# Nanobody edits against bacterial redox-active disulfide protein 2

A leucine in the last helix of the target, bacterial redox-active disulfide protein 2, lies at the heart of this site, among hydrophobic and charged neighbours.

Target sequence: MVIQVMGGGCSKCETLLENVKEAVAHTGKTAEIQYVTDFAIIAGKGIMSTPALVIDGKVVSSGRVLKTKEIESLLG

Starting nanobody: QVQLVESGGGLVRTGGSLRLSCAASGSISDYYAMKWYRQAPGLQREWIATIISNGVTRYASSVEGRFTGSRENEETVYLYLNNLEPEDTAVYYCEVFDFDRDETYWGQGTQVTVSS

The predicted pose of the binder on its target:
């Protein structure tokens, strides 16, 4: 499972990244976590609001800082 | 308070298909995840699918390519079970996590039995 946090390095983006790390650790799932800041990649996925969360290539959230519990519900 | 009702389970032959539905009664916010789980006799409950209110779907590898989730409307989600095998025999449960309310709801389950 590949999890990508997308955003331009803002404090909201960093908070989402930390919450993703916590959710993965808490669930014990095997995941690669990537922090994507390249605007061309972000725009290419149709993401109009950062931070965004992408799981296995699918944009599951954008424009929200998901709480750890919310991320856990999305990891399956 | 939201109540979930699963339906569409039943007995089907190997290779057959079923459509499960999960209907919500009451108000769910615009941002939620509806999830399907199953529990076979003697096994732990297994996550199989997630349908997000924005239309995105994710599947467990054990069912990917055979099961398809779709959203009918704000209150109803379907799970299409295709190419069923005897190992798919289980009680199928629907769960909704409402992100804005931070609340979890679930149903009582619907039995799917696949005969060889």
């Amino acid at each position: 499972m590949v999890i990508q946090v997308m955003g331009g390095g803002c404090s909201k983006c960093e908070t989402l990244l930390e919450n993703v790390k916590e959710a993965v650790a808490h669930t014990g799932k095997t995941a690669e976590i990537q922090y994507v800041t390249d605007f061309a990649i972000i725009a290419g996925k149709g993401i109009m609001s950062t931070p965004a969360l992408v799981i296995d290539g699918k944009v599951v959230s954008s424009g929200r800082v998901l709480k750890t519990k919310e991320i856990e519900s999305l990891l399956g | 308070q939201v109540q979930l009702v699963e339906s569409g389970g039943g007995l089907v032959r190997t290779g057959g298909s079923l459509r499960l539905s999960c209907a919500a009664s009451g108000s769910i916010s615009d941002y939620y995840a509806m999830k399907w789980y199953r529990q076979a006799p003697g096994l732990q409950r297994e996550w199989i699918a997630t349908i997000i209110s924005n239309g995105v779907t994710r599947y467990a590898s054990s069912v990917e390519g055979r099961f398809t989730g779709s959203r009918e409307n704000e209150e109803t989600v379907y799970l299409y079970l295709n190419n069923l095998e005897p190992e798919d025999t289980a009680v199928y449960y629907c769960e909704v996590f409402d992100f804005d309310r931070d609340e979890t709801y679930w149903g009582q389950g619907t039995q799917v039995t696949v005969s060889s």

All structures and binding effects here are computed, not measured. Numbering is sequential along each chain rather than by an antibody scheme.

At the start, the binder's CDR2 lies along target residues Lys58 to Val60 and reaches that leucine, Leu74. CDR3 covers the target helix from Lys69 to Leu74, while CDR1 and CDR3 both meet target Arg64. Each variant edits the current lead, initially this starting nanobody.

1. Y31W/K35R/T57D. Binder Tyr31 hydrogen-bonds to target Ser61 and rests against Arg64 and Leu66. Binder Lys35 bonds to the backbone of target Ser73, and the binder's Thr57 backbone to target Lys58. When these edits are modelled, the complex is greatly destabilized. No reliable pose emerges, so the added bulk and new charge cannot be judged separately.

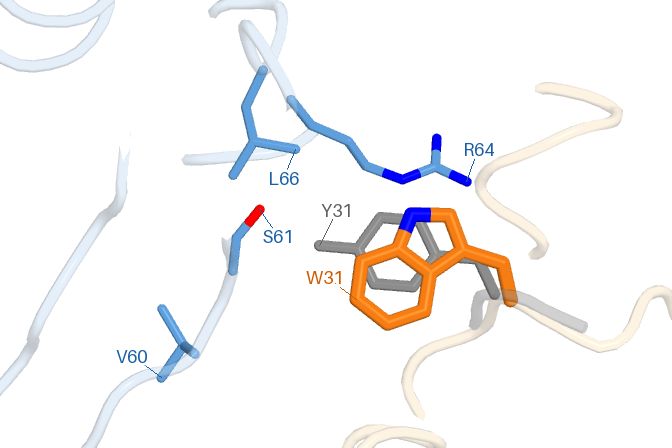
Y31W laid onto the earlier pose, with the old side chain gray, the new one orange, and target Val60, Ser61, Arg64 and Leu66 blue. The close-ups each come from a single predicted structure, whose polar contacts are dashed; the text counts only contacts that most of the models share.

2. Y31F/I52V. Binder Tyr31 gives up its hydroxyl near target Ser61, and binder Ile52, which contacts target Val60 and Leu74, is shortened. The pair is predicted to be affinity-enhancing and becomes the current lead. Phe31 keeps target Arg64 and Leu66, Val52 keeps target Leu74, and binder Trp47 gains a hydrogen bond to the backbone of target Gly76. The trimmed side chains may let the binder seat more comfortably.

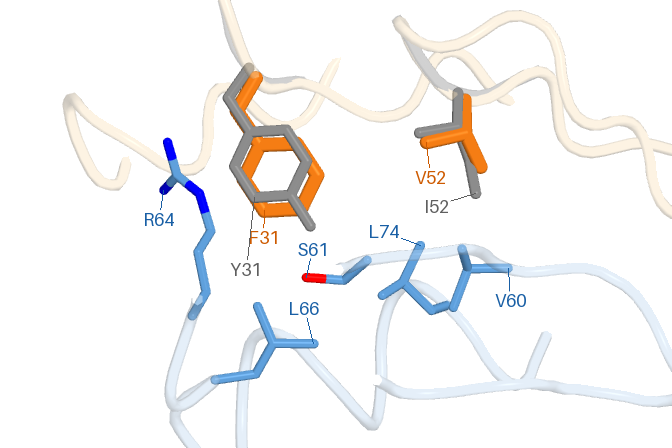
Y31F/I52V with target Val60, Ser61, Arg64, Leu66 and Leu74.

3. T57E/F97A/F99Y. Binder Thr57 bonds through its backbone to target Lys58; Phe97 covers target Lys69, Glu70 and Ser73, and Phe99 target Glu70 and Leu74. With these edits, predicted binding appears enhanced, and all are carried forward. Glu57 keeps the backbone bond, Ala97 only grazes target Ser73, and Tyr99 lies across target Glu70, Ser73 and Leu74, hydrogen-bonding to Ser73. A ring with a polar tip may suit this helix better than paired phenylalanines.

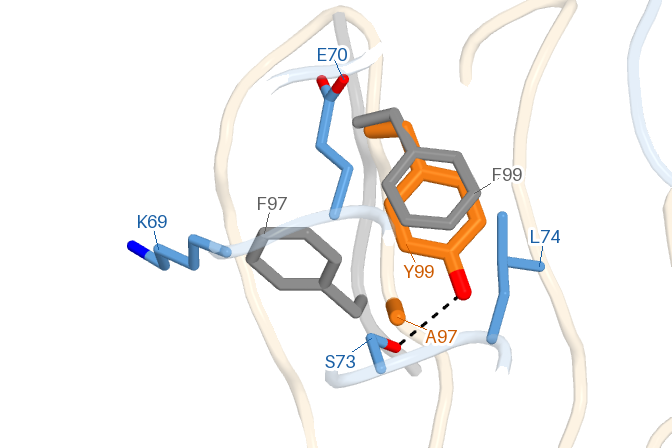
F97A/F99Y with target Lys69, Glu70, Ser73 and Leu74.

4. F31Y/N54D/E57N. Binder Phe31 contacts target Arg64 and Leu66, Asn54 bonds to the backbone of target Val59, and Glu57 to target Lys58. Against the current lead, predicted affinity decreases sharply. The binder cannot be placed with confidence. Aspartate lacks asparagine's amide donor, which could cost the backbone bond, but that edit is not isolated.

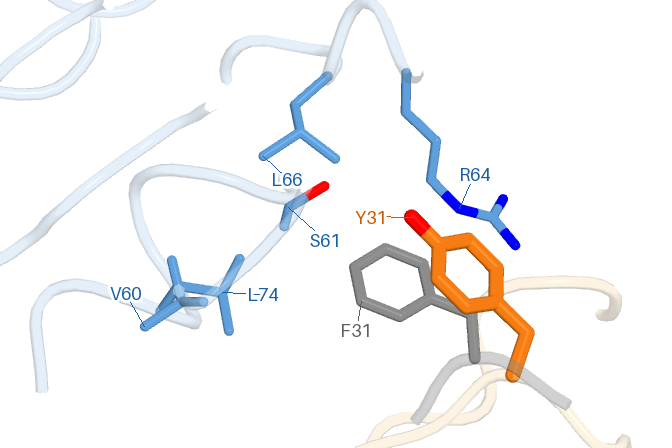
F31Y laid onto the earlier pose, near target Ser61, Arg64 and Leu66.

5. Y99W/D100N. Binder Tyr99 sits on the target helix, and Asp100 forms a salt bridge with target Arg64. Relative to the current lead, modelled binding deteriorates severely, leaving no dependable pose. The larger ring may fit poorly, the lost charge may matter, or both.

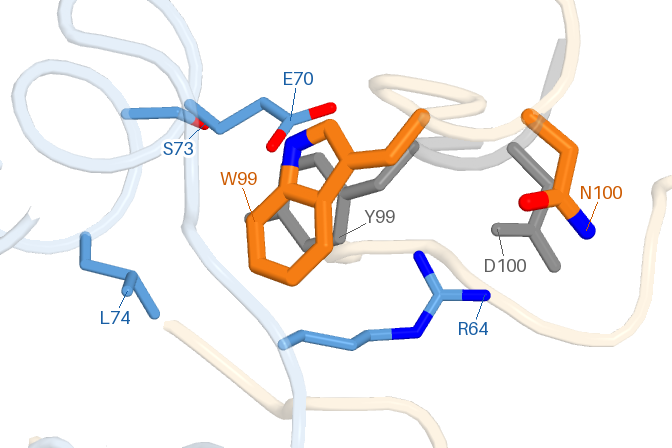
Y99W/D100N with target Arg64, Glu70, Ser73 and Leu74.

6. A97Y. Binder Ala97 only brushes target Ser73. The predicted consequence is greatly weakened binding. There is no trustworthy pose to inspect, but a tyrosine here may compete with binder Tyr99 for room on the helix.

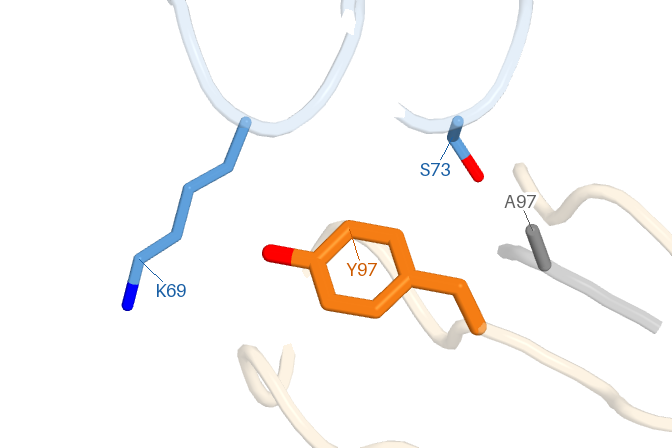
A97Y with target Lys69 and Ser73.

7. F31Y/A97Y/Y99F. Binder Phe31 rests on target Arg64 and Leu66, while Ala97 skims target Ser73 and Tyr99 bonds to it. When this set is modelled, the complex is destabilized. Tyr31 keeps only target Arg64, Tyr97 covers target Lys69, Glu70 and Ser73, and Phe99 loses target Ser73. Binder Lys35 now leans on that serine, and binder Arg58 pairs with target Asp56. These gains apparently do not offset the losses.

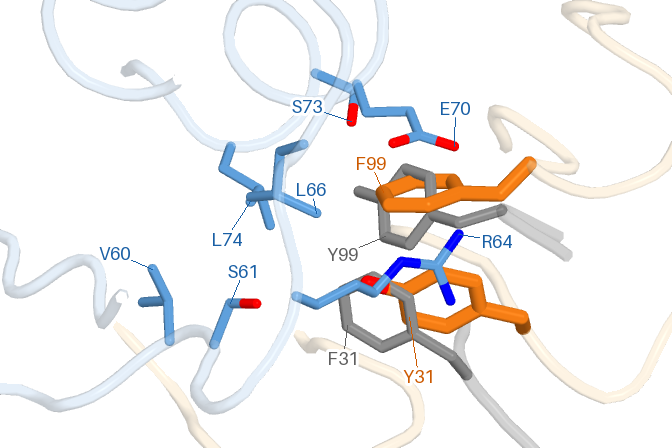
F31Y/Y99F with target Arg64, Leu66, Glu70, Ser73 and Leu74.

8. F31W/R58M/D100E. Binder Phe31 and Asp100 both engage target Arg64; binder Arg58 touches target Ile55 and bonds to the Leu74 backbone. The combination is predicted to be affinity-reducing. Trp31 adds contact with target Ser61, Glu100 keeps the salt bridge, and Met58 meets target Ile55 and Val60. Methionine cannot donate the hydrogen bond, a plausible cause, though the other edits may contribute.

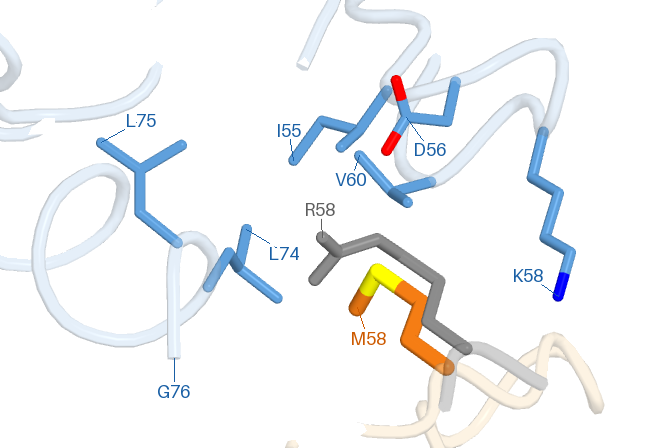
R58M with target Ile55, Asp56, Val60, Leu74 and Leu75.

9. E57T. Binder Glu57, whose backbone bonds to target Lys58, reverts to threonine. With this edit, computed binding appears enhanced, and the variant becomes the current lead. The backbone bond is unchanged, so contacts do not explain the gain. Threonine's preference for extended strands may help.

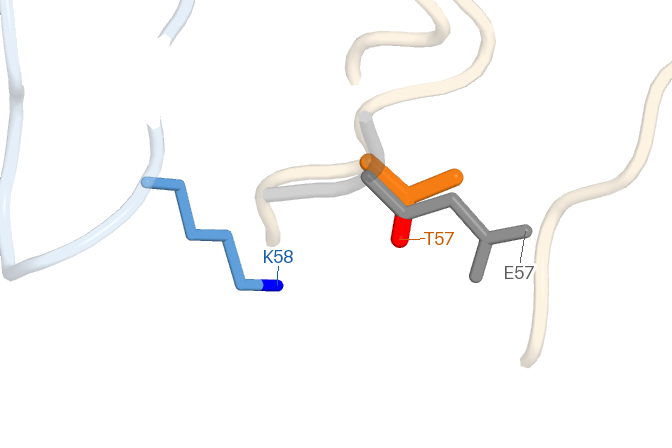
E57T with target Lys58.

10. Y99F/T104N. Binder Tyr99 hydrogen-bonds to target Ser73, whereas binder Thr104 has no lasting contact with the target. Predicted affinity decreases from that of the current lead. Phe99 retains the helix packing without the bond, and Asn104 likewise finds no steady partner, making the missing hydroxyl the likelier cause.

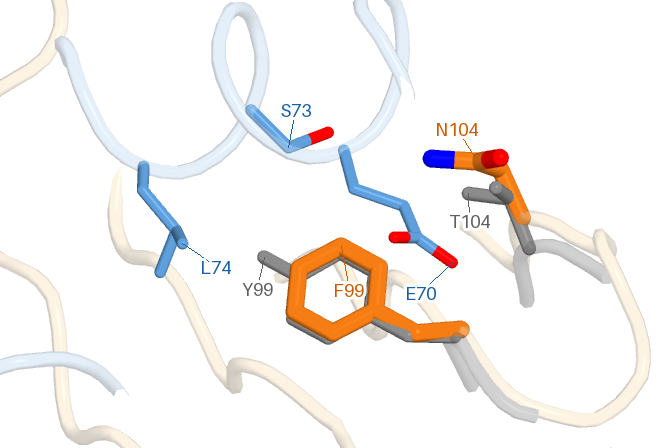
Y99F/T104N with target Glu70, Ser73 and Leu74.

11. Y99F. Only binder Tyr99 changes, giving up the hydroxyl that reaches target Ser73. Relative to the current lead, predicted binding deteriorates. Phe99 still covers target Glu70, Ser73 and Leu74, and binder Arg58 gains a salt bridge to target Asp56. This isolates the hydroxyl's value, which probably lies in its hydrogen bond.

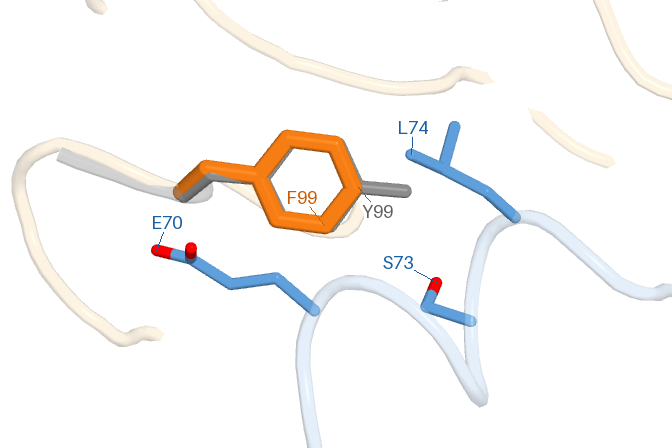
Y99F with target Glu70, Ser73 and Leu74.

12. V52I/A97Y/Y99F. In the current lead, Val52 lightly touches target Val60 and Leu74, Ala97 grazes target Ser73, and Tyr99 bonds to it. The computed consequence is much weaker binding. Ile52 presses on target Val60 and Leu74, Tyr97 takes target Glu70 and Ser73, and Phe99 loses that serine. Binder Trp47 and Asp102 gain polar links to target Gly76 and Lys69, respectively, but binder Arg58 loses its bond to the target's Leu75 backbone. Extra bulk may disturb the fit along the helix.

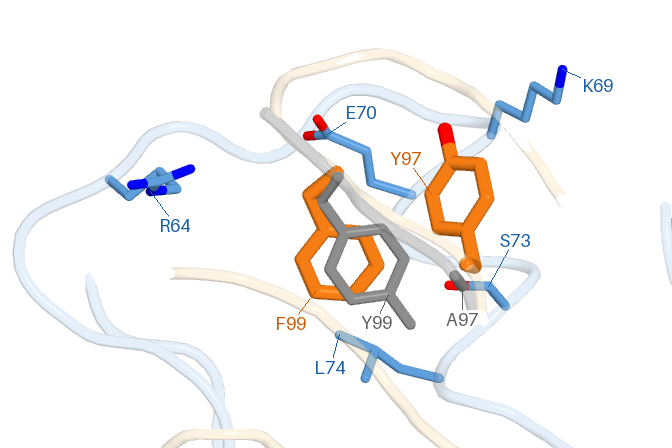
A97Y/Y99F with target Lys69, Glu70, Ser73 and Leu74.

13. V56I/T57R/Y99N. Binder Val56 and Thr57 both contact target Lys58, and Tyr99 covers the target helix. When the edits are modelled, the complex is strongly destabilized and has no convincing pose. Losing the ring and placing a positive charge near the target lysine are both possible causes.

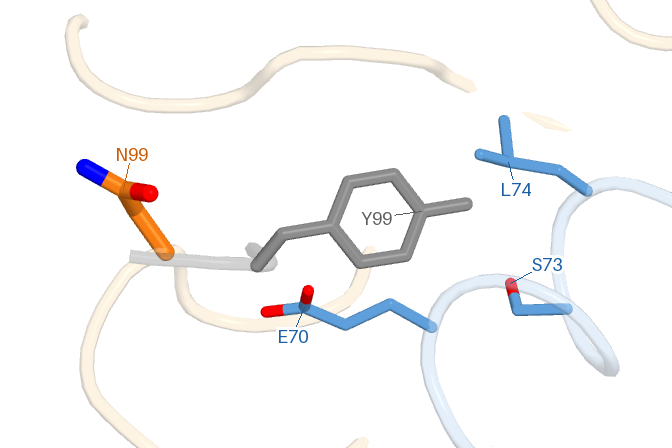
Y99N laid onto the earlier pose, with target Glu70, Ser73 and Leu74.

14. V52I/Y99F. Binder Val52 skims target Val60 and Leu74, and Tyr99 bonds to target Ser73. The pair is predicted to be affinity-reducing. Ile52 makes fuller contact with the same partners, while Phe99 keeps its packing but lacks the bond. Added hydrophobic contact does not seem to replace the hydroxyl.

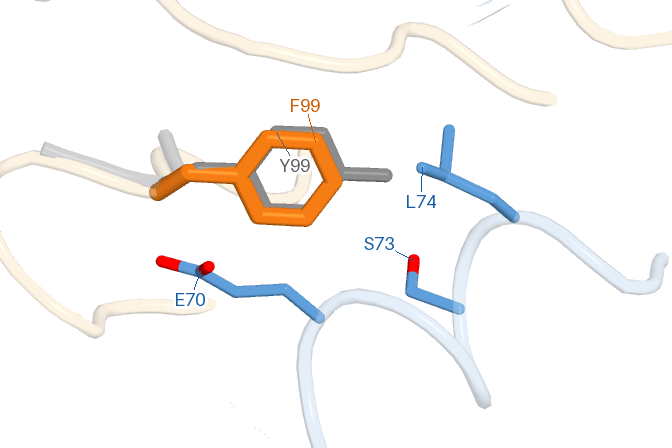
Y99F beside target Glu70, Ser73 and Leu74.

15. Y99K/D100N. Binder Tyr99 lies on the target helix, and Asp100 pairs with target Arg64. With these edits, predicted binding appears greatly diminished. Neither new residue holds a contact, and the binder shifts: its Phe31 leaves target Arg64 and Leu66, and its Lys35 loses the target's Ser73 backbone. Binder Val52, Asn54 and Arg58 gain contacts with target Leu74, Val60 and Asp56, respectively. The original CDR3 pair probably helps orient the whole binder.

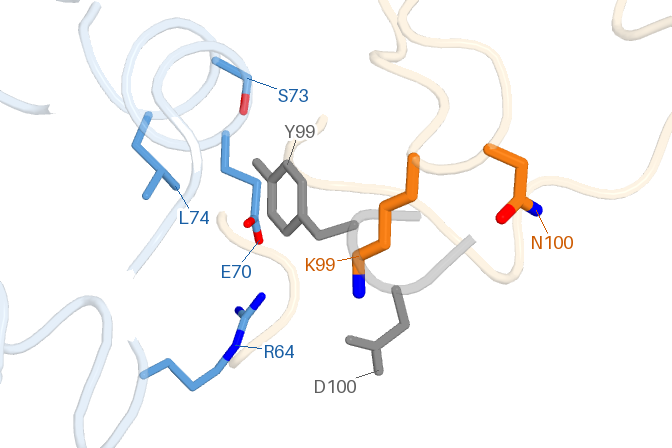
Y99K/D100N with target Arg64, Glu70, Ser73 and Leu74.

16. V52I. Binder Val52 makes only glancing contact with target Val60 and Leu74. With the current lead as reference, predicted affinity decreases. Ile52 lies against target Glu70 and Leu74, which binder Tyr99 also covers, so the extra methyl group may crowd that patch.

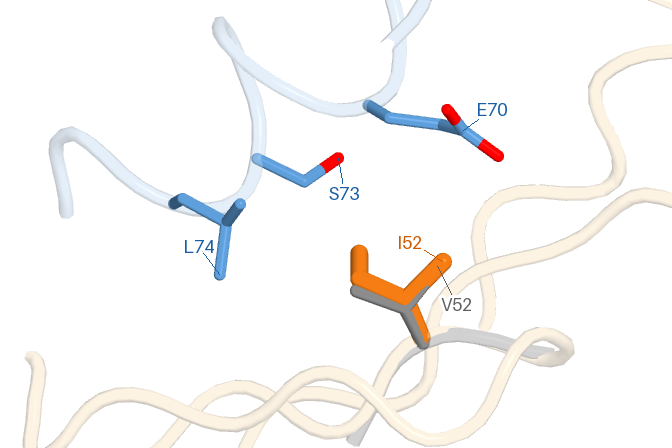
V52I with the old binder laid onto the new pose, near target Glu70, Ser73 and Leu74.

The best design overall is variant 9, which carries Y31F/I52V/F97A/F99Y relative to the start. It is predicted to bind far better than the starting nanobody, with a confidently modelled interface.

Final sequence: QVQLVESGGGLVRTGGSLRLSCAASGSISDFYAMKWYRQAPGLQREWIATIVSNGVTRYASSVEGRFTGSRENEETVYLYLNNLEPEDTAVYYCEVADYDRDETYWGQGTQVTVSS

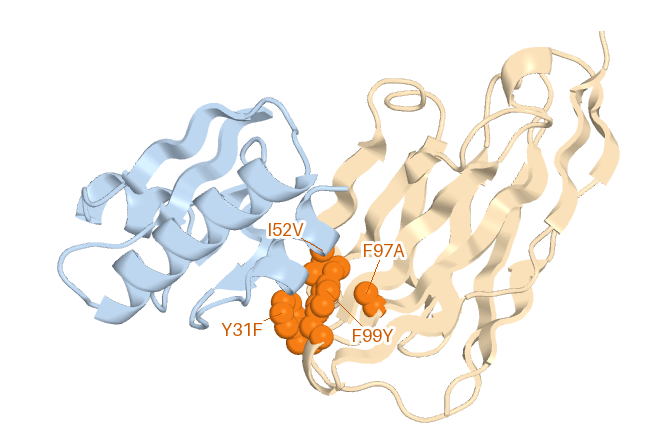
The whole final complex, with the target pale blue, the binder pale orange, and side chains that differ from the start as orange spheres.

The predictions favor a binder with tyrosine at position 99, its ring on target Glu70, Ser73 and Leu74 and its hydroxyl bonded to Ser73. Alongside it they prefer small side chains, alanine at 97 and valine at 52. They also favor threonine over glutamate at binder position 57, where the backbone meets target Lys58.

Other preferences rest on combined edits and are less certain. They include binder Phe31 against target Arg64 and Leu66, an acidic residue at binder position 100 for that arginine, and hydrogen-bond donors to the target backbone at binder Lys35, Asn54 and Arg58. Binder Trp47 and Val56 complete the packing, on target Gly76 and Lys58. The predictions disfavor removing the hydroxyl or ring of binder Tyr99, and enlarging binder positions 52 or 97, even when doing so adds contact.